Client: The target is the peptidase C51 domain of the probable autolysin SsaALP from Staphylococcus aureus.

Its sequence is: TPTATTGSNGNASSFNHQNLYTAGQCTWYVFDRRAQAGSPISTYWSDAKYWAGNAANDGYQVNNTPSVGSIMQSTPGPYGHVAYVERVNGDGSILISEMNYTYGPYNMNYRTIPASEVSSYAFIH

The starting antibody Fv, numbered sequentially along each chain, is: VH: QVQLVQSGAEVKKPGASVKVSCKASGYTSKYNGVNWMRQAPGQGLEWMGWIAIADGETTYADKFQGRVTFTLDTSISTAYMELSRLRSDDTAVYYCARFVPPEEEATLNIIWGQGTLVTVSS VL: DVVMTQSPLSLPVTLGQPASISCRSSQSVVNDEGVNRLHWYLQKPGQSPQLLIYEASKRVSGVPDRFSGSGSGTDFTLKISRVEAEDVGVYYCMQRRHTPRTFGQGTKLEIK

Predicted starting complex, target first:
Amino acid sequence: TPTATTGSNGNASSFNHQNLYTAGQCTWYVFDRRAQAGSPISTYWSDAKYWAGNAANDGYQVNNTPSVGSIMQSTPGPYGHVAYVERVNGDGSILISEMNYTYGPYNMNYRTIPASEVSSYAFIH
Amino acid sequence: QVQLVQSGAEVKKPGASVKVSCKASGYTSKYNGVNWMRQAPGQGLEWMGWIAIADGETTYADKFQGRVTFTLDTSISTAYMELSRLRSDDTAVYYCARFVPPEEEATLNIIWGQGTLVTVSS
Amino acid sequence: DVVMTQSPLSLPVTLGQPASISCRSSQSVVNDEGVNRLHWYLQKPGQSPQLLIYEASKRVSGVPDRFSGSGSGTDFTLKISRVEAEDVGVYYCMQRRHTPRTFGQGTKLEIK
């Protein structure tokens, strides 16, 4: 059984807790990006599709409204997908950063999500 | 400001090996990878392969499989390319390149090192 | 290997006039998410290549808006609306949909 650092309290920000998500995956990237931003998350939320539920269980605010630094969760494919919200634009669109979406494992990309689509996603704060 | 600084030019004999270094100045990242390309004199660009920064996973173009090795020393932010059993047609400028996250915009940027001339002659 | 074919290979242009470079791939370079994994580079004389356009049509920050890219699938175009002296160099398209990643032969743009 792995001796995972649990993120100690679901607030593992800035804190060099071991990232147990698979390297190169969207979850691995978002964990690391949240830590860099001082807003840590659990390393134990499993596949991306489970993150909104598991985050809520750990006391994070989850809703359909983005904020800078929040995690956008979507459900494509069997595992789902997560991305980090880099910016919220004045027209309601958002800029996200993500990994393993456009260019395969380990590779980042950025996307602008149109305002018309934003409310259909879950955001973990 | 991120820069990639490569080691200096090399002159080698056929059958030897060369190891080119590529140091990322003022930048440390687990994201993306280091690409290696080469450009023979007066010719176009050729991709040699790629190494993931996070764990050293490699992909080599088939043409170079068995002759090239990519490695990383993350403690000094440096990637290496070693090409063995050199031939005269390996004479080229060798480049490293990396994705650099933009500071403020939704754009992708890939920066290249200055290049390293490797000359293979008897 | 996916072959990237550029046209023309030599492109003399009068300052201030438009220029257009074609790039065709032997296989589609679109990924499952509908993204054209096609990039354009410029290698100015004596310099390393620099990325101008990524994903067929997106400009890298700082690239002048006189540069534009278009196309999808296998057929792509880079346009310069008004050529300036600093635009001289060799332009390469590159695909990263298929392994190995491959470049076109290059298009040398010169001021005539």
């Amino acid at each position: 059984t792995p001796t995972a650092t649990t993120g100690s309290n679901g607030n593992a920000s800035s804190f060099n807790h071991q990232n147990l998500y698979t390297a190169g995956q969207c979850t691995w990237y978002v964990f690391d990006r949240r830590a860099q931003a001082g807003s840590p998350i659990s390393t134990y939320w499993s596949d991306a599709k489970y993150w909104a539920g598991n985050a809520a269980n750990d006391g994070y605010q989850v809703n359909n409204t983005p904020s800078v630094g929040s995690i956008m969760q979507s459900t494509p494919g069997p595992y789902g997908h997560v991305a980090y919200v880099e910016r919220v634009n004045g027209d309601g669109s958002i800029l996200i950063s993500e990994m393993n979406y456009t260019y395969g494992p380990y590779n980042m990309n950025y996307r602008t999500i149109p305002a018309s689509e934003v409310s259909s996603y879950a955001f973990i704060h | 400001q991120v820069q990639l600084v490569q080691s200096g030019a090399e002159v080698k004999k056929p059958g030897a090996s060369v190891k080119v270094s590529c140091k990322a100045s003022g930048y440390t990242s687990k994201y993306n990878g280091v690409n290696w390309m080469r450009q023979a004199p007066g010719q176009g660009l050729e991709w040699m392969g790629w190494i993931a920064i996070a764990d050293g996973e490699t992909t080599y173009a088939d043409k170079f499989q068995g002759r090239v090795t990519f490695t990383l020393d993350t403690s000094i932010s440096t990637a290496y390319m070693e090409l063995s059993r050199l031939r005269s047609d390996d004479t080229a400028v060798y480049y490293c390149a990396r994705f650099v996250p933009p500071e403020e915009e939704a754009t992708l940027n890939i920066i290249w090192g200055q290049g390293t001339l490797v000359t293979v002659s008897s | 290997d996916v072959v990237m074919t550029q046209s023309p290979l030599s492109l003399p242009v009068t300052l201030g006039q438009p220029a257009s470079i074609s790039c065709r791939s032997s296989q589609s370079v679109v990924n499952d998410e509908g993204v054209n994994r096609l990039h354009w580079y410029l290698q100015k004389p004596g310099q390393s290549p620099q990325l101008l356009i990524y994903e067929a049509s997106k400009r890298v920050s700082g690239v002048p808006d006189r540069f534009s890219g278009s196309g999808s699938g296998t057929d792509f175009t880079l346009k310069i609306s008004r050529v300036e002296a600093e635009d001289v160099g060799v332009y390469y398209c590159m695909q990263r949909r298929h392994t190995p990643r491959t470049f076109g032969q290059g298009t040398k743009l010169e001021i005539k």

Consultant: All structures and changes in binding here are predictions, not measurements.

Client: What does VH A52I/D55W with VL E33L do?

Consultant: It is predicted to impair binding severely, so the start stays. Originally VH A52 and D55 lie against target Y106, with D55 hydrogen-bonding to it, and VL E33 touches target Y101. The mutant has no reliable placement. Crowding at Y106 is plausible, but no single mutation can be blamed.

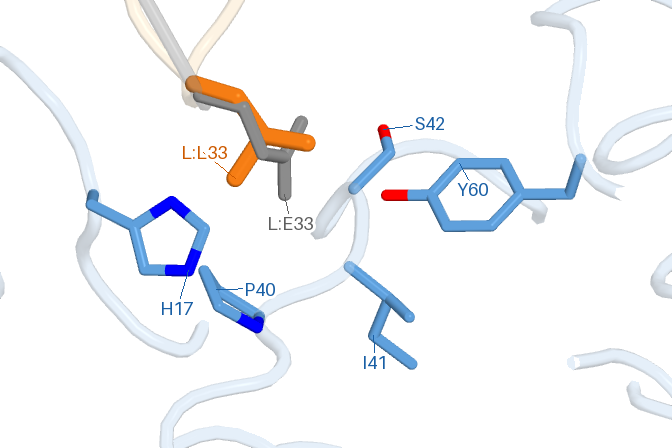
VL E33L, with the old binder overlaid on the new pose, shows the old side chain in gray, the new in orange and target H17, P40, I41, S42 and Y60 in blue. These views use one predicted model apiece and draw its polar contacts as dashes; the text goes by what most predictions agree on, which may be fewer bonds.

Client: What about VL R37H/E55L?

Consultant: This pair is predicted to improve binding and becomes the best design so far. VL H37 keeps the arginine's contact with target Y103 and also meets T102, hydrogen-bonding to its backbone. VL L55 gives up the glutamate's hydrogen bond to Y103 but stays against it, suggesting that a nonpolar neighbor suits this ring.

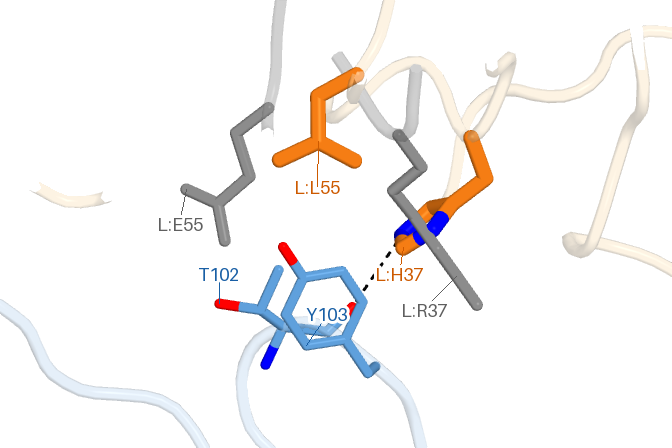
VL R37H/E55L is shown with target T102 and Y103.

Client: And VH Y31K/D55L/P101D?

Consultant: It is predicted to be highly damaging and is dropped. Beforehand, VH Y31 hydrogen-bonds to target D32 and Q36 amid aromatic and methionine side chains, VH D55 bonds to target Y106, and VH P101 rests on target M108 and Y110. Putting charges into largely nonpolar surroundings may be costly, but there is no trustworthy new pose to inspect.

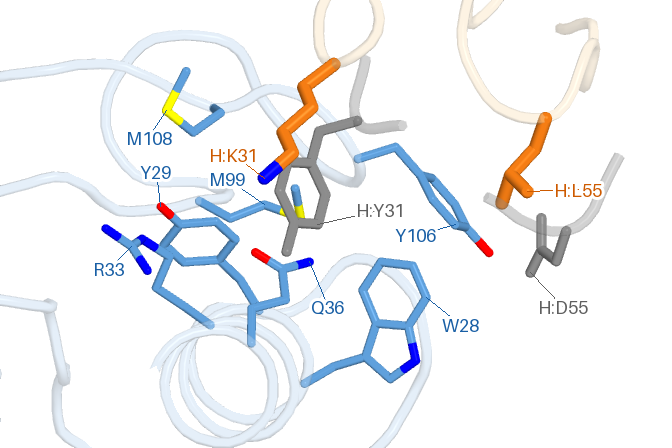
VH Y31K/D55L is shown with target W28, Y29, R33, Q36, M99, Y106 and M108.

Client: How does VH P102D with VL E33Y/H37E fare?

Consultant: It is predicted to improve binding slightly, and all three carry forward. Where VL E33 only grazes target Y101, the tyrosine lies against both Y101 and P76. That may outweigh VL E37 losing the histidine's bond to target T102. VH position 102 hardly reaches target Y110 either way.

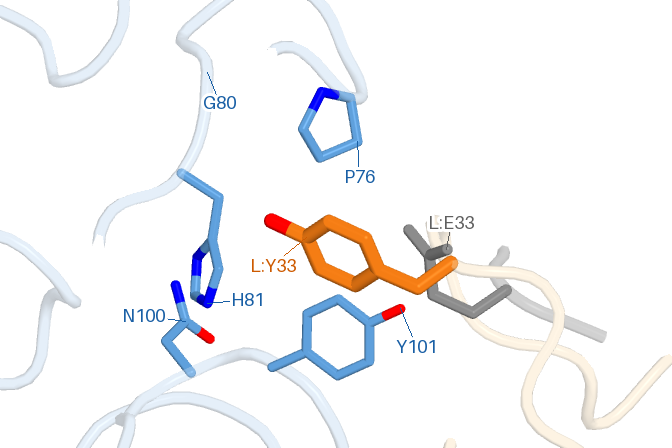
VL E33Y appears with target P76, G80, H81, N100 and Y101.

Client: What happens with VH E57A and VL R96T?

Consultant: They are predicted to be tolerated, with no gain, and are not kept. VH A57 still touches target Y106. VL T96 loses the arginine's backbone hydrogen bond to target Y103 and most of its contact there, so neither long charged side chain seems essential.

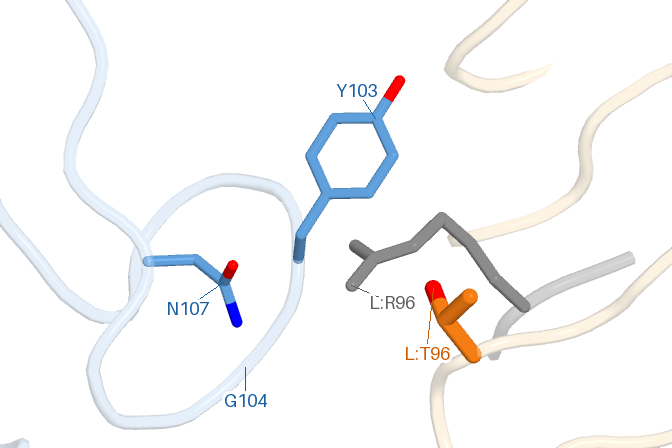
VL R96T appears with target Y103, G104 and N107.

Client: And VH A52I alone?

Consultant: The mutation is predicted to impair binding, so alanine stays. Isoleucine still touches target Y106, but VH W50 and D55 lose their packing against that ring, and VH A54 leaves target W28. The larger, branched side chain probably pushes apart a close fit.

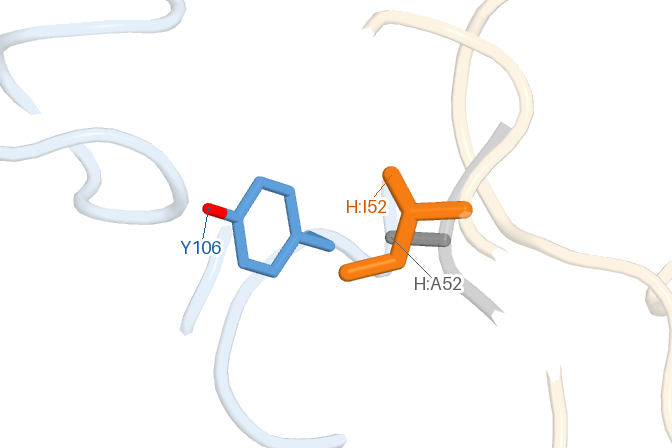
VH A52I is shown beside target Y106.

Client: What does VH F99M do?

Consultant: It is predicted to be advantageous and joins the best design so far. The phenylalanine contacts target Y103, while methionine reaches N107 as well. A flexible, unbranched side chain may follow this surface better than a rigid ring.

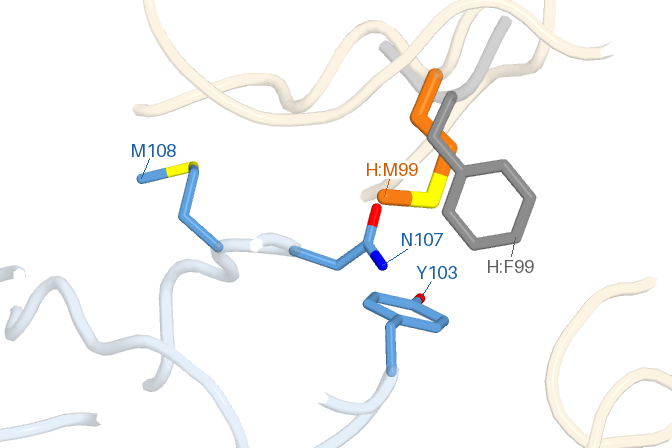
VH F99M is shown with target Y103, N107 and M108.

Client: How about VH D55I with VL E37N/R96M?

Consultant: This design is predicted to impair binding and is set aside. VH I55 and VL M96 still touch target Y106 and Y103, respectively, but lose their predecessors' hydrogen bonds. New bonds from VL N37 to the target T102 backbone and from VH E57 to Y106 apparently do not compensate. Since losing VL R96 is tolerated in an earlier design, suspicion falls on VH D55I, without proof.

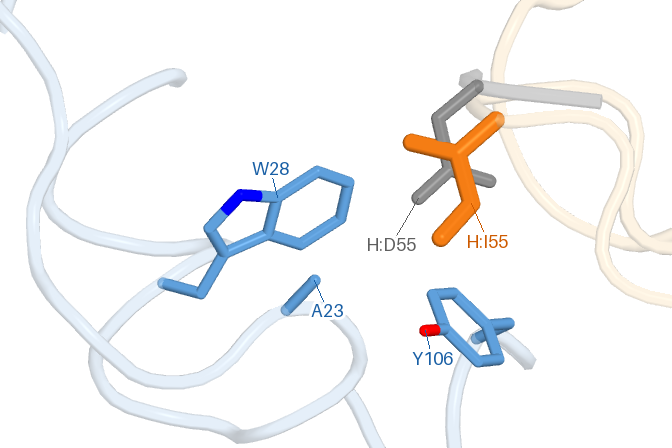
VH D55I appears with target A23, W28 and Y106.

Client: And VH Y31V/D102M?

Consultant: Predicted binding is about unchanged, and neither is adopted. VH V31 retains contact with target Y29, M99 and M108 but cannot make the tyrosine's hydrogen bonds to D32 and Q36. The salt bridge from VH K30 to target D32 also goes, while VH M102 stays at the fringe of target Y110. Nonpolar contact may be what matters most at VH position 31.

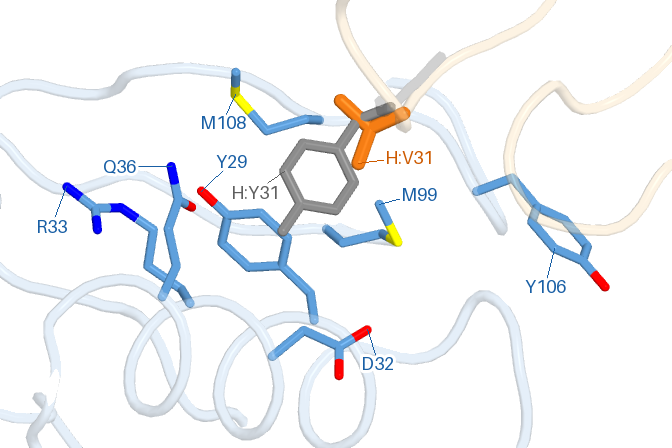
VH Y31V is shown among target Y29, D32, Q36, M99 and M108.

Client: What comes of VH G33N/M99L?

Consultant: The pair is predicted to be damaging and is discarded. VH N33 adds hydrogen bonds to target P105 and N107, where glycine makes only faint contact with N107. However, VH L99 keeps target Y103 while losing N107, and VL N31 loses its bond to target T102. Extra hydrogen bonds may not repay a disturbed fit.

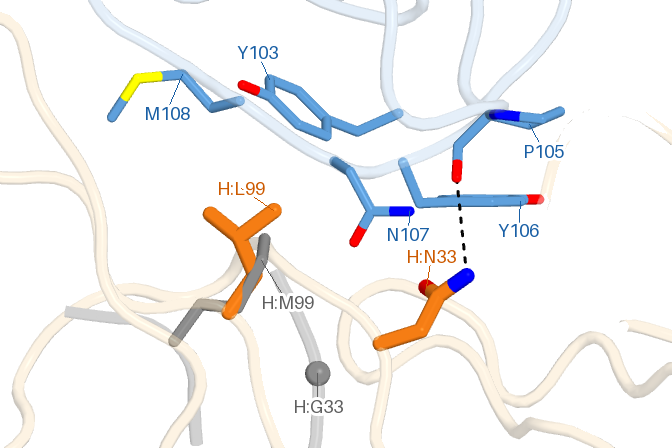
VH G33N/M99L appears with target Y103, P105, Y106, N107 and M108.

Client: What about VL R96I by itself?

Consultant: It is predicted to be tolerated but no better, so arginine remains. Isoleucine stays against target Y103 without the backbone hydrogen bond. That bond looks dispensable, although a new one from VL Y33 to target H81 may help offset its loss.

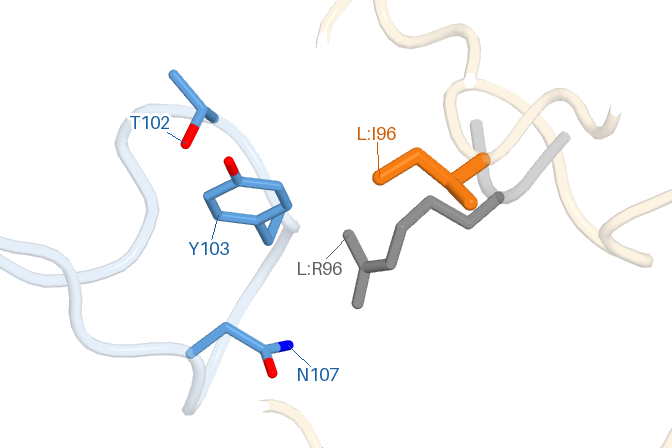
VL R96I appears with target T102, Y103 and N107.

Client: And VH N32M/A54I/M99W?

Consultant: Together they are predicted to impair binding, and none is kept. VH N32 hydrogen-bonds to the backbone of target Y106 and M108, whereas methionine merely rests against N107 and M108. VH W99 only brushes target Y103 and misses N107, perhaps because it is too bulky. VH I54 adds target Y106 to its W28 contact, apparently too little in return.

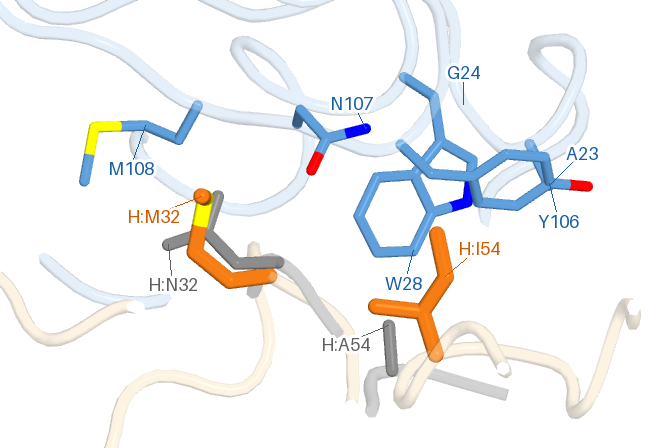
VH N32M/A54I is shown with target A23, G24, W28, Y106, N107 and M108.

Client: How does VH E104D/L108F do?

Consultant: It is predicted to be damaging, so the best design so far stands. VH F108 contacts target Y103 as leucine does, and VH D104 swaps a faint contact with target R87 for one with L95. VH Y31 loses target M108, but the contacts do not clearly explain the result.

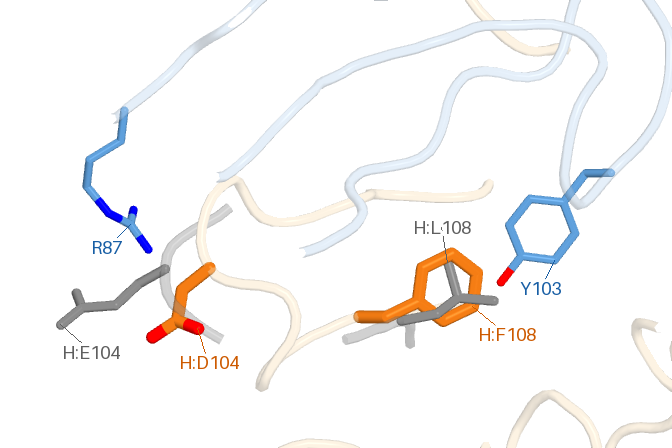
VH E104D/L108F is shown with target R87 and Y103.

Client: What about VL Y33F/E37Y?

Consultant: These mutations are predicted to impair binding and are left out. Unlike the tyrosine on target P76 and Y101, VL F33 finds no lasting contact. VL Y37 gains a bond to the target T102 backbone, but VL N31 loses its bonds to Y101 and T102. Either the missing hydroxyl or the added bulk could be shifting CDR-L1.

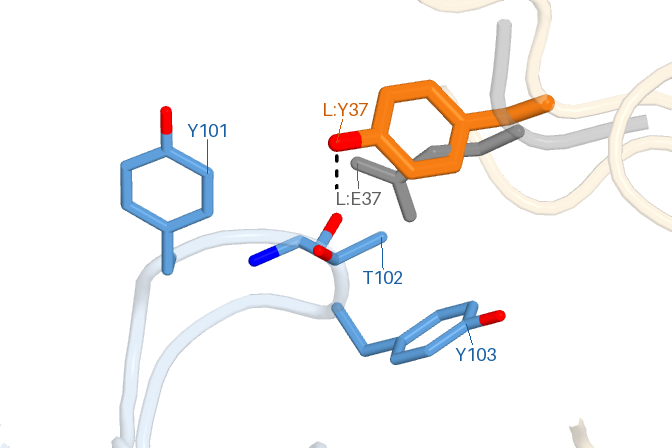
VL E37Y appears with target Y101, T102 and Y103.

Client: And VH P101Y/E103I?

Consultant: The predicted effect is neutral, and the pair is not retained. VH Y101 keeps the proline's contacts with target M108 and Y110, adding N109 and a bond to the M108 backbone. VH I103 removes a negative charge near target E86 and bonds through its backbone to target R87. VH L108 loses target Y103, which may cancel those gains.

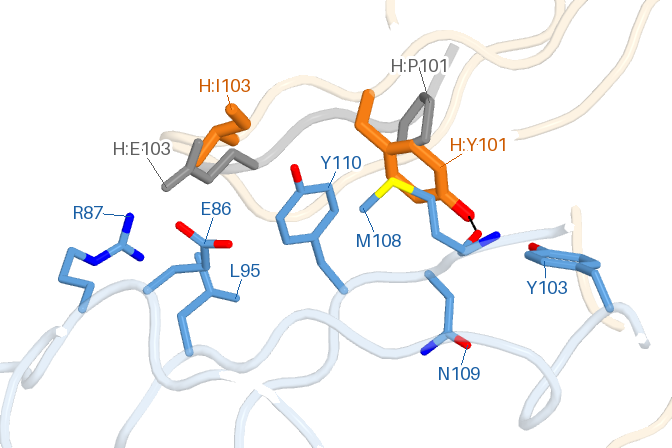
VH P101Y/E103I is shown with target E86, R87, L95, Y103, M108, N109 and Y110.

Client: What does VH D102Y/L108I do?

Consultant: It is predicted to be slightly advantageous and becomes the best design so far. VH Y102 only skims target Y110, as aspartate does, and VH I108 keeps the leucine's contact with target Y103. VH A106 now reaches target R111, but that also occurs in designs with no gain, so the cause is unclear.

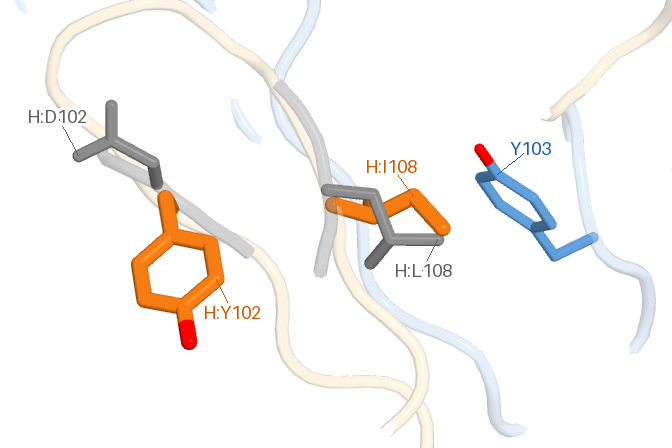
VH D102Y/L108I is shown with target Y103.

Client: How about VH P101V/E103Y?

Consultant: This design is predicted to be tolerated without benefit and is not adopted. VH V101 covers target M108 and Y110 like proline. VH Y103 removes the like charge near target E86 and adds R87 to the L95 and Y110 contacts, while VH Y31 loses target W28 and M108. Again, relieving that apparent repulsion comes with no net gain.

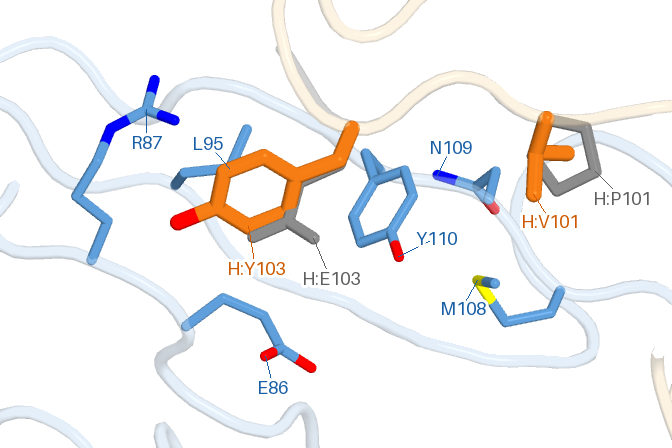
VH P101V/E103Y appears with target E86, R87, L95, M108, N109 and Y110.

Client: Which design is best overall?

Consultant: The one carrying VH F99M/P102Y/L108I and VL E33Y/R37E/E55L. It is predicted to bind far better than the start, with a confidently modelled interface.

Its sequence is: VH: QVQLVQSGAEVKKPGASVKVSCKASGYTSKYNGVNWMRQAPGQGLEWMGWIAIADGETTYADKFQGRVTFTLDTSISTAYMELSRLRSDDTAVYYCARMVPYEEEATINIIWGQGTLVTVSS VL: DVVMTQSPLSLPVTLGQPASISCRSSQSVVNDYGVNELHWYLQKPGQSPQLLIYLASKRVSGVPDRFSGSGSGTDFTLKISRVEAEDVGVYYCMQRRHTPRTFGQGTKLEIK

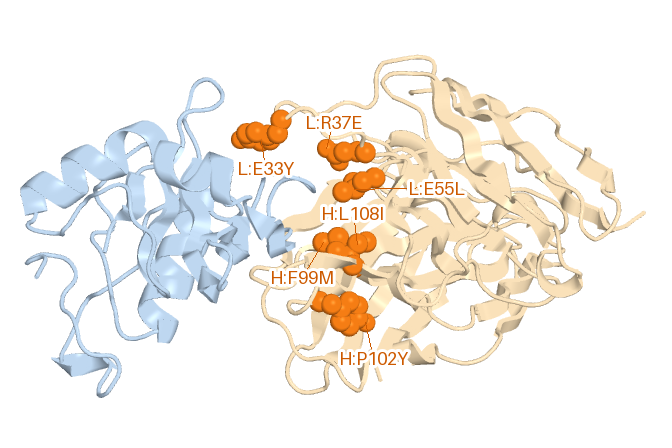
The whole final complex shows the target in pale blue, the binder in pale orange and the side chains that differ from the start as orange spheres.

Client: So what does this target want from a binder?

Consultant: The predictions favor a close fit around the target stretch from Y101 to Y110. Around target Y103 they favor medium-sized nonpolar side chains: VH M99, VH I108 and VL L55. Only the methionine's benefit is isolated by a single mutation. At target P76, Y101 and T102, they favor VL Y33 for ring contact and VL N31 for bonds to the backbone.

Target Y106 is best served by a small VH A52, flanked by VH W50 and a hydrogen-bonding VH D55, with VH N32 holding the nearby target backbone. VH Y31 and P101 cover the patch around target M108. Those two positions accept some uncharged substitutes, and VH E57, VH E103 and VL R96 also appear replaceable.

The predictions argue against bulk at VH position 52. More tentatively, since the mutations come in groups, they disfavor charges at VH 31 and 101, large rings at VH 99 and 108, nonpolar replacements for VH N32 and D55, and pairing VL F33 with Y37.